# Reading a Helical Binder Against an AMP-Transferase Surface

The surface covered here is a shallow, mostly helical patch. Greasy side chains and one exposed tyrosine form its middle, and charged residues ring the edge. The target is an adenosine monophosphate-protein transferase from Sutterellaceae, and the chain shown may be only one domain of it. The binder is a 77-residue helical miniprotein. All structures and binding outcomes below are computer estimates, and none has been tested at the bench.

Target sequence: MQDSDKKSLENAKLLFSTGAIRQFEVGNFKSLKQVHLFLFKDVYPDAGRLRQTNLSERSFRYLSIVYLEAALSKIEKLPQSNFQEILSKYIEMNLAHPFRKKSCWVTRIWLNMLLQQQLGKVIDWTKVHKTSYLQAMDRSLINQLELNVLLQDALSDDIDNLAMILNGLESSYSFDET

Starting binder sequence: SEEEEEEFIEDLMELERLEIKIEQYENDIKDALVVLKEDDEDSDFVKELLKQYIKEIKEVIKERDELIKKIEKERKQ

Here is the predicted structure of the unmutated complex.
């Protein structure tokens, strides 16, 4: 594990243990930027700023930078009142992939902020099998069912279980290459 | 107008989204074809899945082509 990865995971621990995450809004792009900046301000020179290049991962192509700002404006206005709406919003934000590094990891934190506020739940990422999750994400524009089942099976009511949340952040940190 | 430019950008975004869907279907079809070559010929489940993917990709391609025609018509005005 690289030193930058260790620093990022330490910043994630601080984000939750200090309560800084509770100061952020939920479900808008501003909060996604705030999470990314908090995690990476001393790791990446472009923490909190939009990527400048087109990206893909495995065989999944993320949204062109030409449309990124317009997409983010649209995504943050999407409804978030129930699990299906939150999942759709998450899928769209994942497609947008706004940062050069660690967009997917930060967006998973953002997803849990939505689930916690709206439903009183969080995903226990230690229950999510990496290969199954990546396949479900890559198919999610075609069909959300696979992702829906996988994430519902990992939902927890134990929203104050800091150890579970931090173990989940650590276990899912290496799910993505970018 | 501002509204016409916003609609054009949104149509281009949707076109990109449709292209990404087509790419995912193409990958799934390639994967299914590899499975059929490596398994014996009585893998009926994989054959039905492939049939469904081909049906679905045709619908997405039709949607993409209709959007291209819409964009081209509007750009001529």
């Amino acid at each position: 594990m690289q030193d930058s990865d260790k620093k990022s995971l330490e910043n994630a621990k601080l984000l939750f243990s200090t309560g800084a995450i509770r100061q952020f809004e939920v479900g808008n792009f501003k909060s996604l930027k705030q999470v990314h900046l908090f995690l990476f301000k001393d790791v990446y020179p472009d923490a909190g700023r939009l990527r400048q290049t087109n990206l893909s991962e495995r065989s999944f192509r993320y949204l062109s930078i030409v449309y990124l700002e317009a997409a983010l404006s649209k995504i943050e206005k999407l409804p978030q009142s129930n699990f299906q709406e939150i999942l759709s919003k998450y899928i769209e934000m994942n497609l947008a992939h706004p940062f050069r590094k660690k967009s997917c990891w930060v967006t998973r934190i953002w997803l849990n902020m939505l689930l916690q506020q709206q439903l009183g739940k969080v995903i226990d990422w230690t229950k999510v099998h990496k290969t199954s999750y990546l396949q479900a994400m890559d198919r999610s524009l075609i069909n959300q069912l696979e992702l829906n089942v996988l994430l519902q099976d990992a939902l927890s009511d134990d929203i104050d279980n800091l150890a579970m949340i931090l173990n989940g952040l650590e276990s899912s940190y290496s799910f993505d290459e970018t | 107008s501002e509204e016409e430019e916003e609609e054009f950008i949104e149509d281009l975004m949707e076109l990109e989204r449709l292209e990404i869907k087509i790419e995912q279907y193409e990958n799934d079809i390639k994967d299914a074809l590899v499975v059929l070559k490596e398994d014996d010929e009585d893998s009926d489940f994989v054959k039905e899945l492939l049939k469904q993917y081909i049906k679905e990709i045709k619908e997405v391609i039709k949607e993409r082509d209709e959007l291209i025609k819409k964009i081209e018509k509007e750009r001529k005005q």

One target helix supplies Val66, Tyr67, Ala70, Ala71 and Lys74. Glu92 and Leu95 come from another, a loop carries Phe60 to Ser64, and the stretch from Met137 to Asn143 closes the far side. Binder helix 1 does most of the touching. Its Leu12 and Met13 lay on target Tyr67, Glu16 and Glu23 paired with Arg61, Arg17 with Glu92, and Asp28 with Arg139. From helix 2, Tyr53 reached Arg139.

Each round tested one or more swaps on the reference, meaning the best design so far.

## The charged rim: Arg61, Glu92 and Arg139

Round 1 made one swap, D28A, in helix 1. It was computed to be highly favorable, and it became the new reference. Asp28 had formed a salt bridge with target Arg139, while Ala28 only grazed Arg139 and Ile142. Binder Asp31 took over the salt bridge, and Glu16 gained a hydrogen bond to the backbone of Ser64. A likely reason is that removing one of two nearby acids eased their mutual repulsion while Arg139 kept a partner.

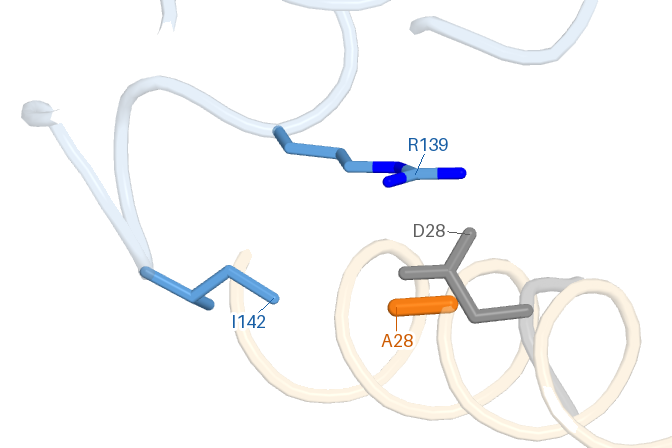
D28A beside target Arg139 and Ile142, with the old side chain in gray, the new one in orange and the target in blue. These views use one predicted model apiece and draw its polar contacts as dashes; a bond that most other predictions lack is treated as absent in the text.

Round 2 combined L12A, E16K, R17I and D31A. Together they were predicted to be severely damaging, so the reference stayed. Ala12 still met Tyr67, but Lys16 lost the salt bridge to Arg61, Ile17 lost the one to Glu92, and Ala31 lost the one to Arg139. Glu23 also let go of Arg61. No single swap can be blamed, though placing a lysine near Arg61 probably set like charges against each other.

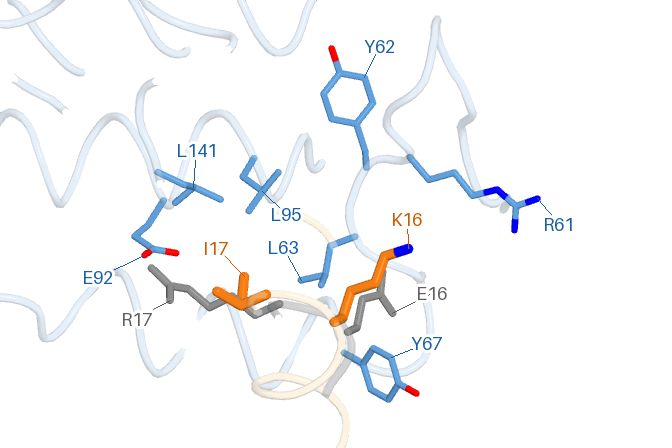
E16K and R17I near target Arg61, Leu63, Tyr67, Glu92 and Leu95.

## The outer face of helix 2 and the Arg61 loop

Round 3 tried E66A, on helix 2. Computed binding was essentially unchanged, and the reference was kept. Neither Glu66 nor Ala66 had a steady contact with the target, which probably explains the flat result.

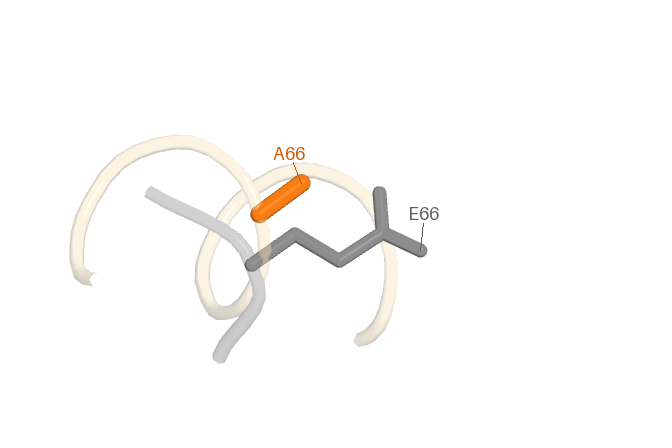
E66A on binder helix 2, with no target residue close enough to be drawn.

Round 4 returned to helix 1 with E16G. The swap was predicted to be tolerated, with no real change, and the design was not carried forward. Glu16 had paired with Arg61, rested on Leu63, Ser64 and Tyr67, and bonded to the Ser64 backbone; Gly16 kept only a light touch on Tyr67. Elsewhere, binder Glu19 picked up a salt bridge with Arg61, and Glu10 one with Lys74. These new charge pairs may have offset the loss.

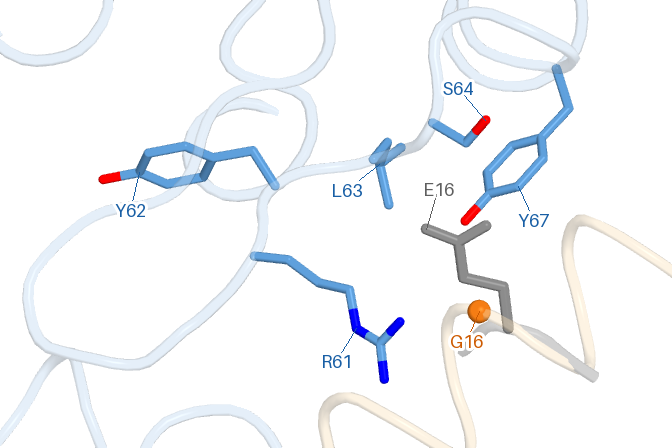
E16G near target Arg61, Leu63, Ser64 and Tyr67.

## The Tyr67 helix and the Leu95 side

Round 5 tested M13Q. It was a poorer predicted binder than the reference, which therefore stood. Met13 had sat on Tyr67, Ala70 and Ala71, and Gln13 kept the first and last of these but lost Ala70. The probable cost was a polar amide in a greasy spot that a methionine had suited.

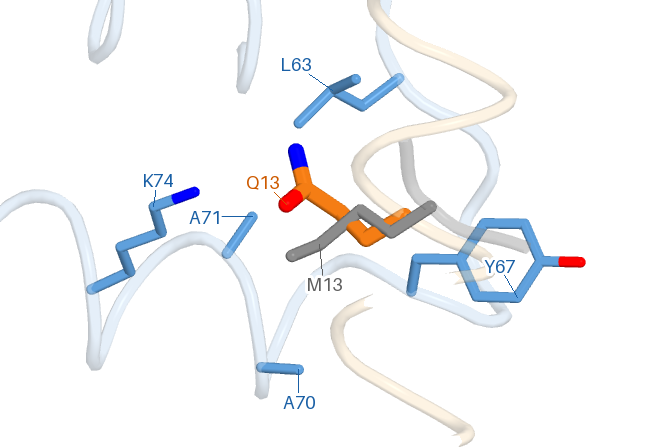
M13Q over target Tyr67, Ala70 and Ala71.

Round 6 joined I9L, L12I and E19L. The set was computed to be unfavorable, and the reference did not change. Leu9 settled on Tyr67, which Ile9 had only brushed, and Ile12 stayed on that ring as Leu12 had. Leu19, like Glu19, made only slight contact with Arg61. Gln24 left Phe60 but gained a hydrogen bond to the Ile142 backbone. These contacts do not account for the drop.

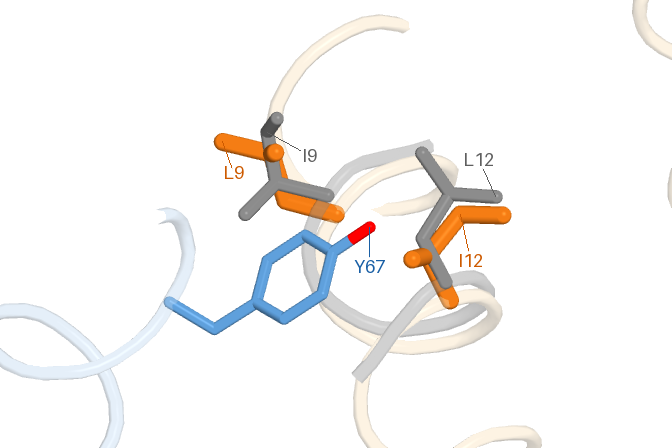
I9L and L12I beside target Tyr67.

Round 7 made the small swap I20V. Computed binding went down, and the reference was retained. Ile20 had touched Leu95 and Leu141, whereas Val20 held only Leu141. Nearby, Glu16 lost its contact with Ser64 and Gln24 its contact with Phe60. Valine is one carbon shorter, so it probably filled this greasy site less well.

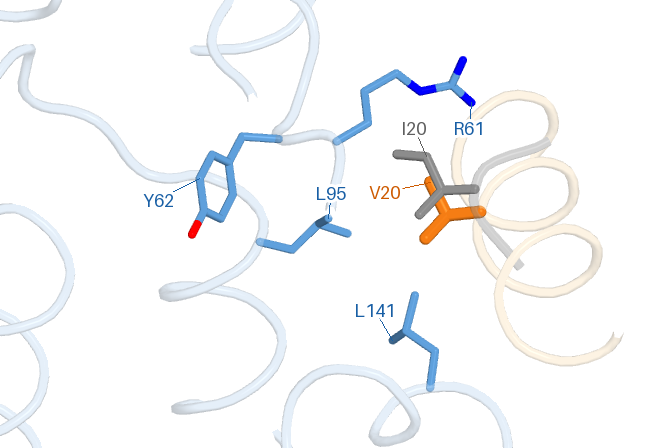
I20V near target Arg61, Leu95 and Leu141.

Round 8 isolated L12A. There was no meaningful predicted gain or loss, and the reference remained in place. Both Leu12 and Ala12 rested on Tyr67. Apparently the extra bulk of leucine added little here.

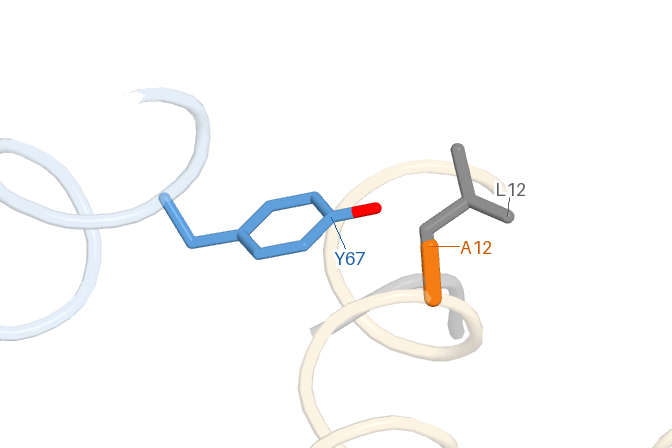
L12A on target Tyr67.

## The Leu141 loop, and back to Ser64

Round 9 combined E19K, Q24L and D31K. The trio was predicted to be badly damaging, and the reference held. Gln24 had touched Phe60, Asp138, Arg139, Leu141 and Ile142, with a hydrogen bond to the Leu141 backbone, and Asp31 had paired with Arg139. None of the three new side chains could be placed reliably. Two lysines facing a rim with Arg61 and Arg139 would be expected to add repulsion, but the share of each swap is unknown.

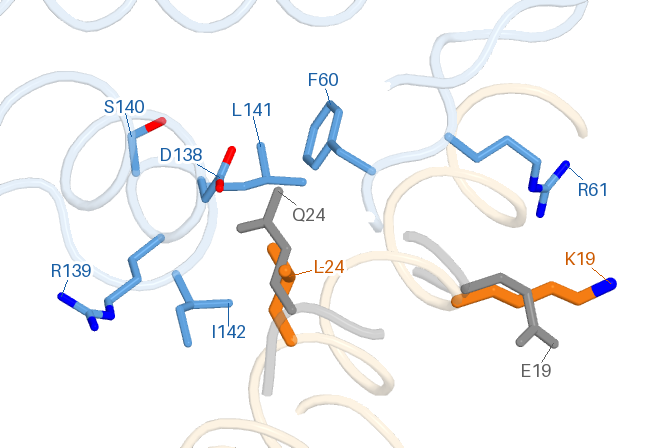
Q24L and E19K near target Phe60, Arg61, Arg139, Leu141 and Ile142.

Round 10 brought in E16H, R17Y and V60T. This combination was a better predicted binder and became the new reference. His16 gave up the salt bridge to Arg61 but kept Leu63, Ser64, Tyr67 and the hydrogen bond to the Ser64 backbone. Tyr17 replaced a salt bridge to Glu92 with a hydrogen bond and also lay on Leu95. Position 60, on helix 2, touched nothing before or after. Tyrosine may suit its site because it is both polar and aromatic, though no swap was tested alone.

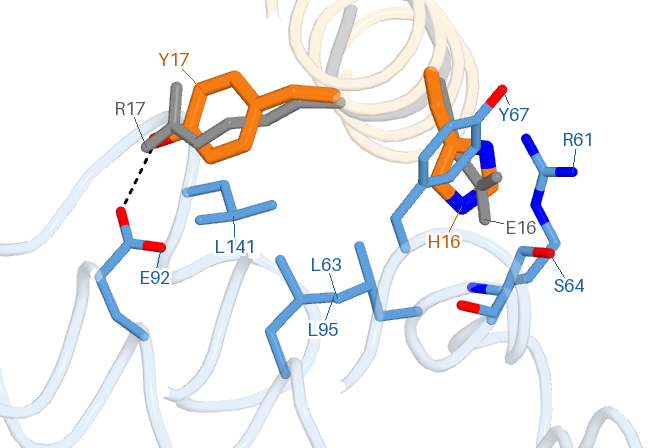
E16H and R17Y near target Leu63, Ser64, Tyr67, Glu92 and Leu95.

Round 11 put together Q24H, Y25F, A28P and L49D. Computed binding went down sharply, leaving the reference as it was. His24 exchanged Arg139 and Ile142 for Phe60 and a hydrogen bond to the Asp138 backbone. Phe25 stayed on Ile142, Pro28 still just skimmed Arg139 and Ile142, and Asp49 lost a faint touch on Asn143. Ile20 and Lys21 both lost Leu141. Proline inside a helix is a plausible culprit, since it disrupts helical hydrogen bonding, but the swaps were not separated.

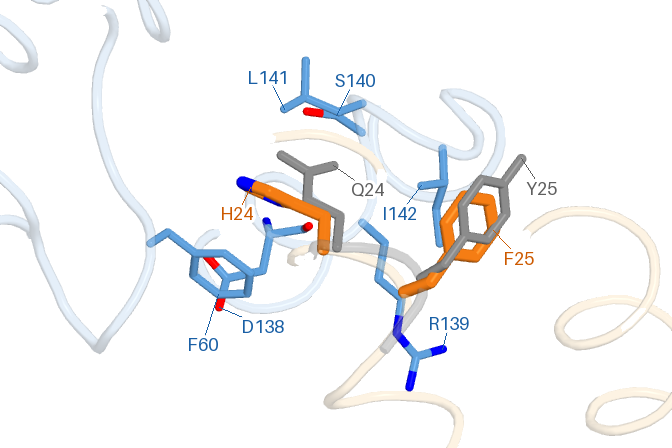
Q24H and Y25F near target Phe60, Asp138, Leu141 and Ile142.

Round 12 grouped L12V, I20V, Y25N and D31E. The result was a predicted loss, and the reference carried on. All four new residues kept their main partners: Val12 on Tyr67, Val20 on Leu95 and Leu141, Asn25 on Ile142, and Glu31 paired with Arg139. But Met13 came away from Tyr67 and Ala70, and His16 lost its bond to the Ser64 backbone. The smaller side chains may have loosened the fit around them.

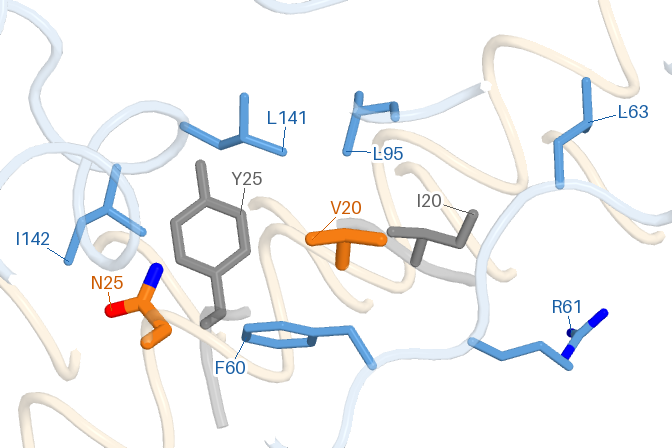
I20V and Y25N near target Phe60, Leu95, Leu141 and Ile142.

Round 13 tested I20W, E23Q, Q24T and Y25F. As a set they were computed to be strongly unfavorable, so the reference survived. Trp20 spread over Phe60, Tyr62, Leu63, Leu95 and Leu141, and bonded to the Arg61 backbone. Gln23 swapped its salt bridge with Arg61 for a hydrogen bond to Ser59, Thr24 lost Leu141, and Phe25 held Ile142. Meanwhile Tyr17 lost Leu95 and His16 left Ser64. More contact at one residue did not help overall; the large tryptophan perhaps crowded its neighbors.

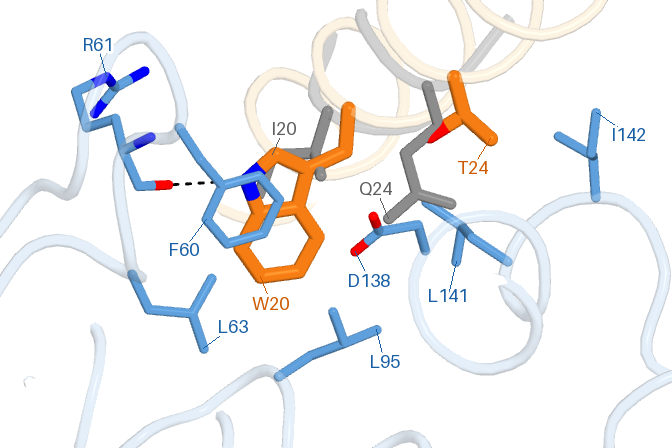
I20W and Q24T near target Phe60, Leu63, Leu95 and Leu141.

## From Phe60 to Tyr67, and the Asn143 edge

Round 14 combined L12Q, M13F and Q24R. The group was predicted to be neutral, and the reference was not replaced. Gln12 stayed on Tyr67. Phe13 kept Tyr67 and Ala71, trading Ala70 for Leu63. Arg24 left Arg139, Leu141 and Ile142 for Phe60 and a hydrogen bond to the Asp138 backbone. Ile20 gained Arg61 and Leu63 but lost Leu141, so gains and losses may simply have balanced.

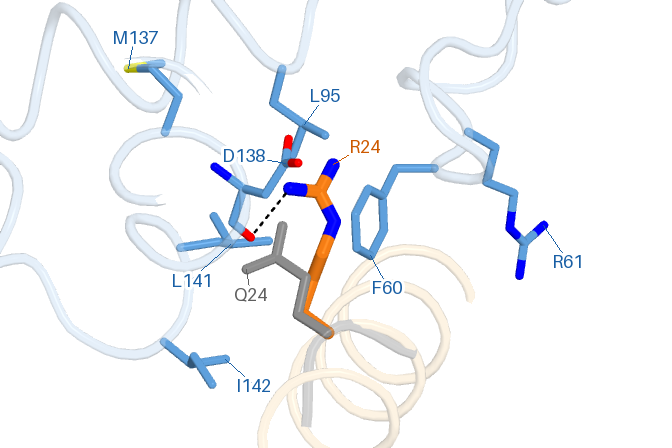
Q24R near target Phe60, Asp138, Leu141 and Ile142.

Round 15 paired M13F and Q24R again, now with I9F and S43K. The combination was predicted to be advantageous and became the reference. Phe9 sat on Tyr67 and Ala70, where Ile9 had only brushed Tyr67. Phe13 covered Leu63, Tyr67, Ala70, Ala71 and Lys74, and Glu10 gained a salt bridge with Lys74. Arg24 made the same contacts as in the previous round, and Lys43, like Ser43, touched nothing. Two aromatic rings probably covered the greasy helix more fully, although the credit remains shared.

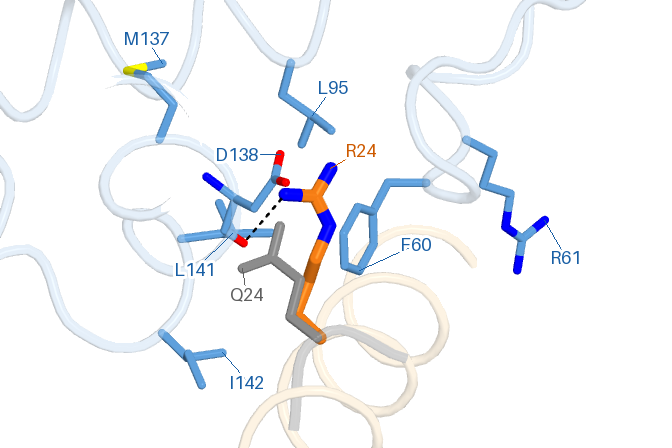
Q24R near target Phe60, Asp138, Leu141 and Ile142.

Round 16 joined F9V, N27V, L49N and Y53G. It was a far poorer predicted binder, and the reference stayed. Val9 lost Tyr67 and Ala70, and Gly53 lost Ile142, Asn143 and the hydrogen bond to Asn143. Val27 remained on Phe60, while Asn49 gave up a marginal touch on Asn143. Phe13 pulled back from Ala70 and Lys74, and Asp31 dropped its salt bridge. Losing two aromatic side chains at once is the likeliest reason, but their effects cannot be split.

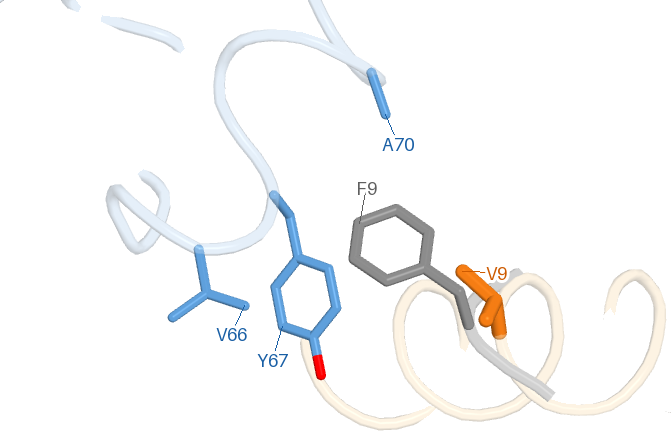
F9V near target Val66, Tyr67 and Ala70.

## The complete interface

The best design overall was the one from round 15, predicted to bind far better than the start.

Final binder sequence: SEEEEEEFFEDLFELHYLEIKIERYENAIKDALVVLKEDDEDKDFVKELLKQYIKEIKETIKERDELIKKIEKERKQ

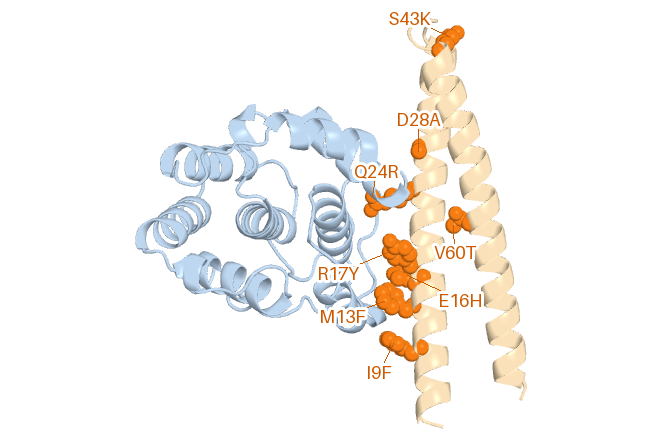
The whole final complex, with the target in pale blue, the binder in pale orange and the side chains changed from the start as orange spheres.

## What this target wants from a binder

The predictions favor one helix that lays greasy and aromatic side chains along Tyr67, Ala70 and Ala71. Position 13 needs an apolar residue: glutamine alone lowered computed binding, while phenylalanine appeared in a neutral set and a winning one. Phenylalanine at position 9 also belonged to the winning set, whereas leucine and valine there sat in losing ones. Position 12 is forgiving, since alanine alone changed nothing.

Position 20, near Leu95 and Leu141, favors isoleucine. Valine alone was worse, and tryptophan came in a losing group. Position 17 seems to suit tyrosine, which can serve both Glu92 and Leu95. Position 16 does not require its original acid, and histidine there arrived with a gain. Arginine at 24 is promising but was never tested alone.

At the rim, the predictions favor alanine at 28, the clearest single improvement, with an acid kept at 31 for Arg139. Glu23, facing Arg61, and Tyr53, beside Asn143, look worth keeping, though each was changed only within a losing group. It seems wise to avoid added lysines facing Arg61 and Arg139, proline within helix 1, and polar residues under the Tyr67 helix at position 13.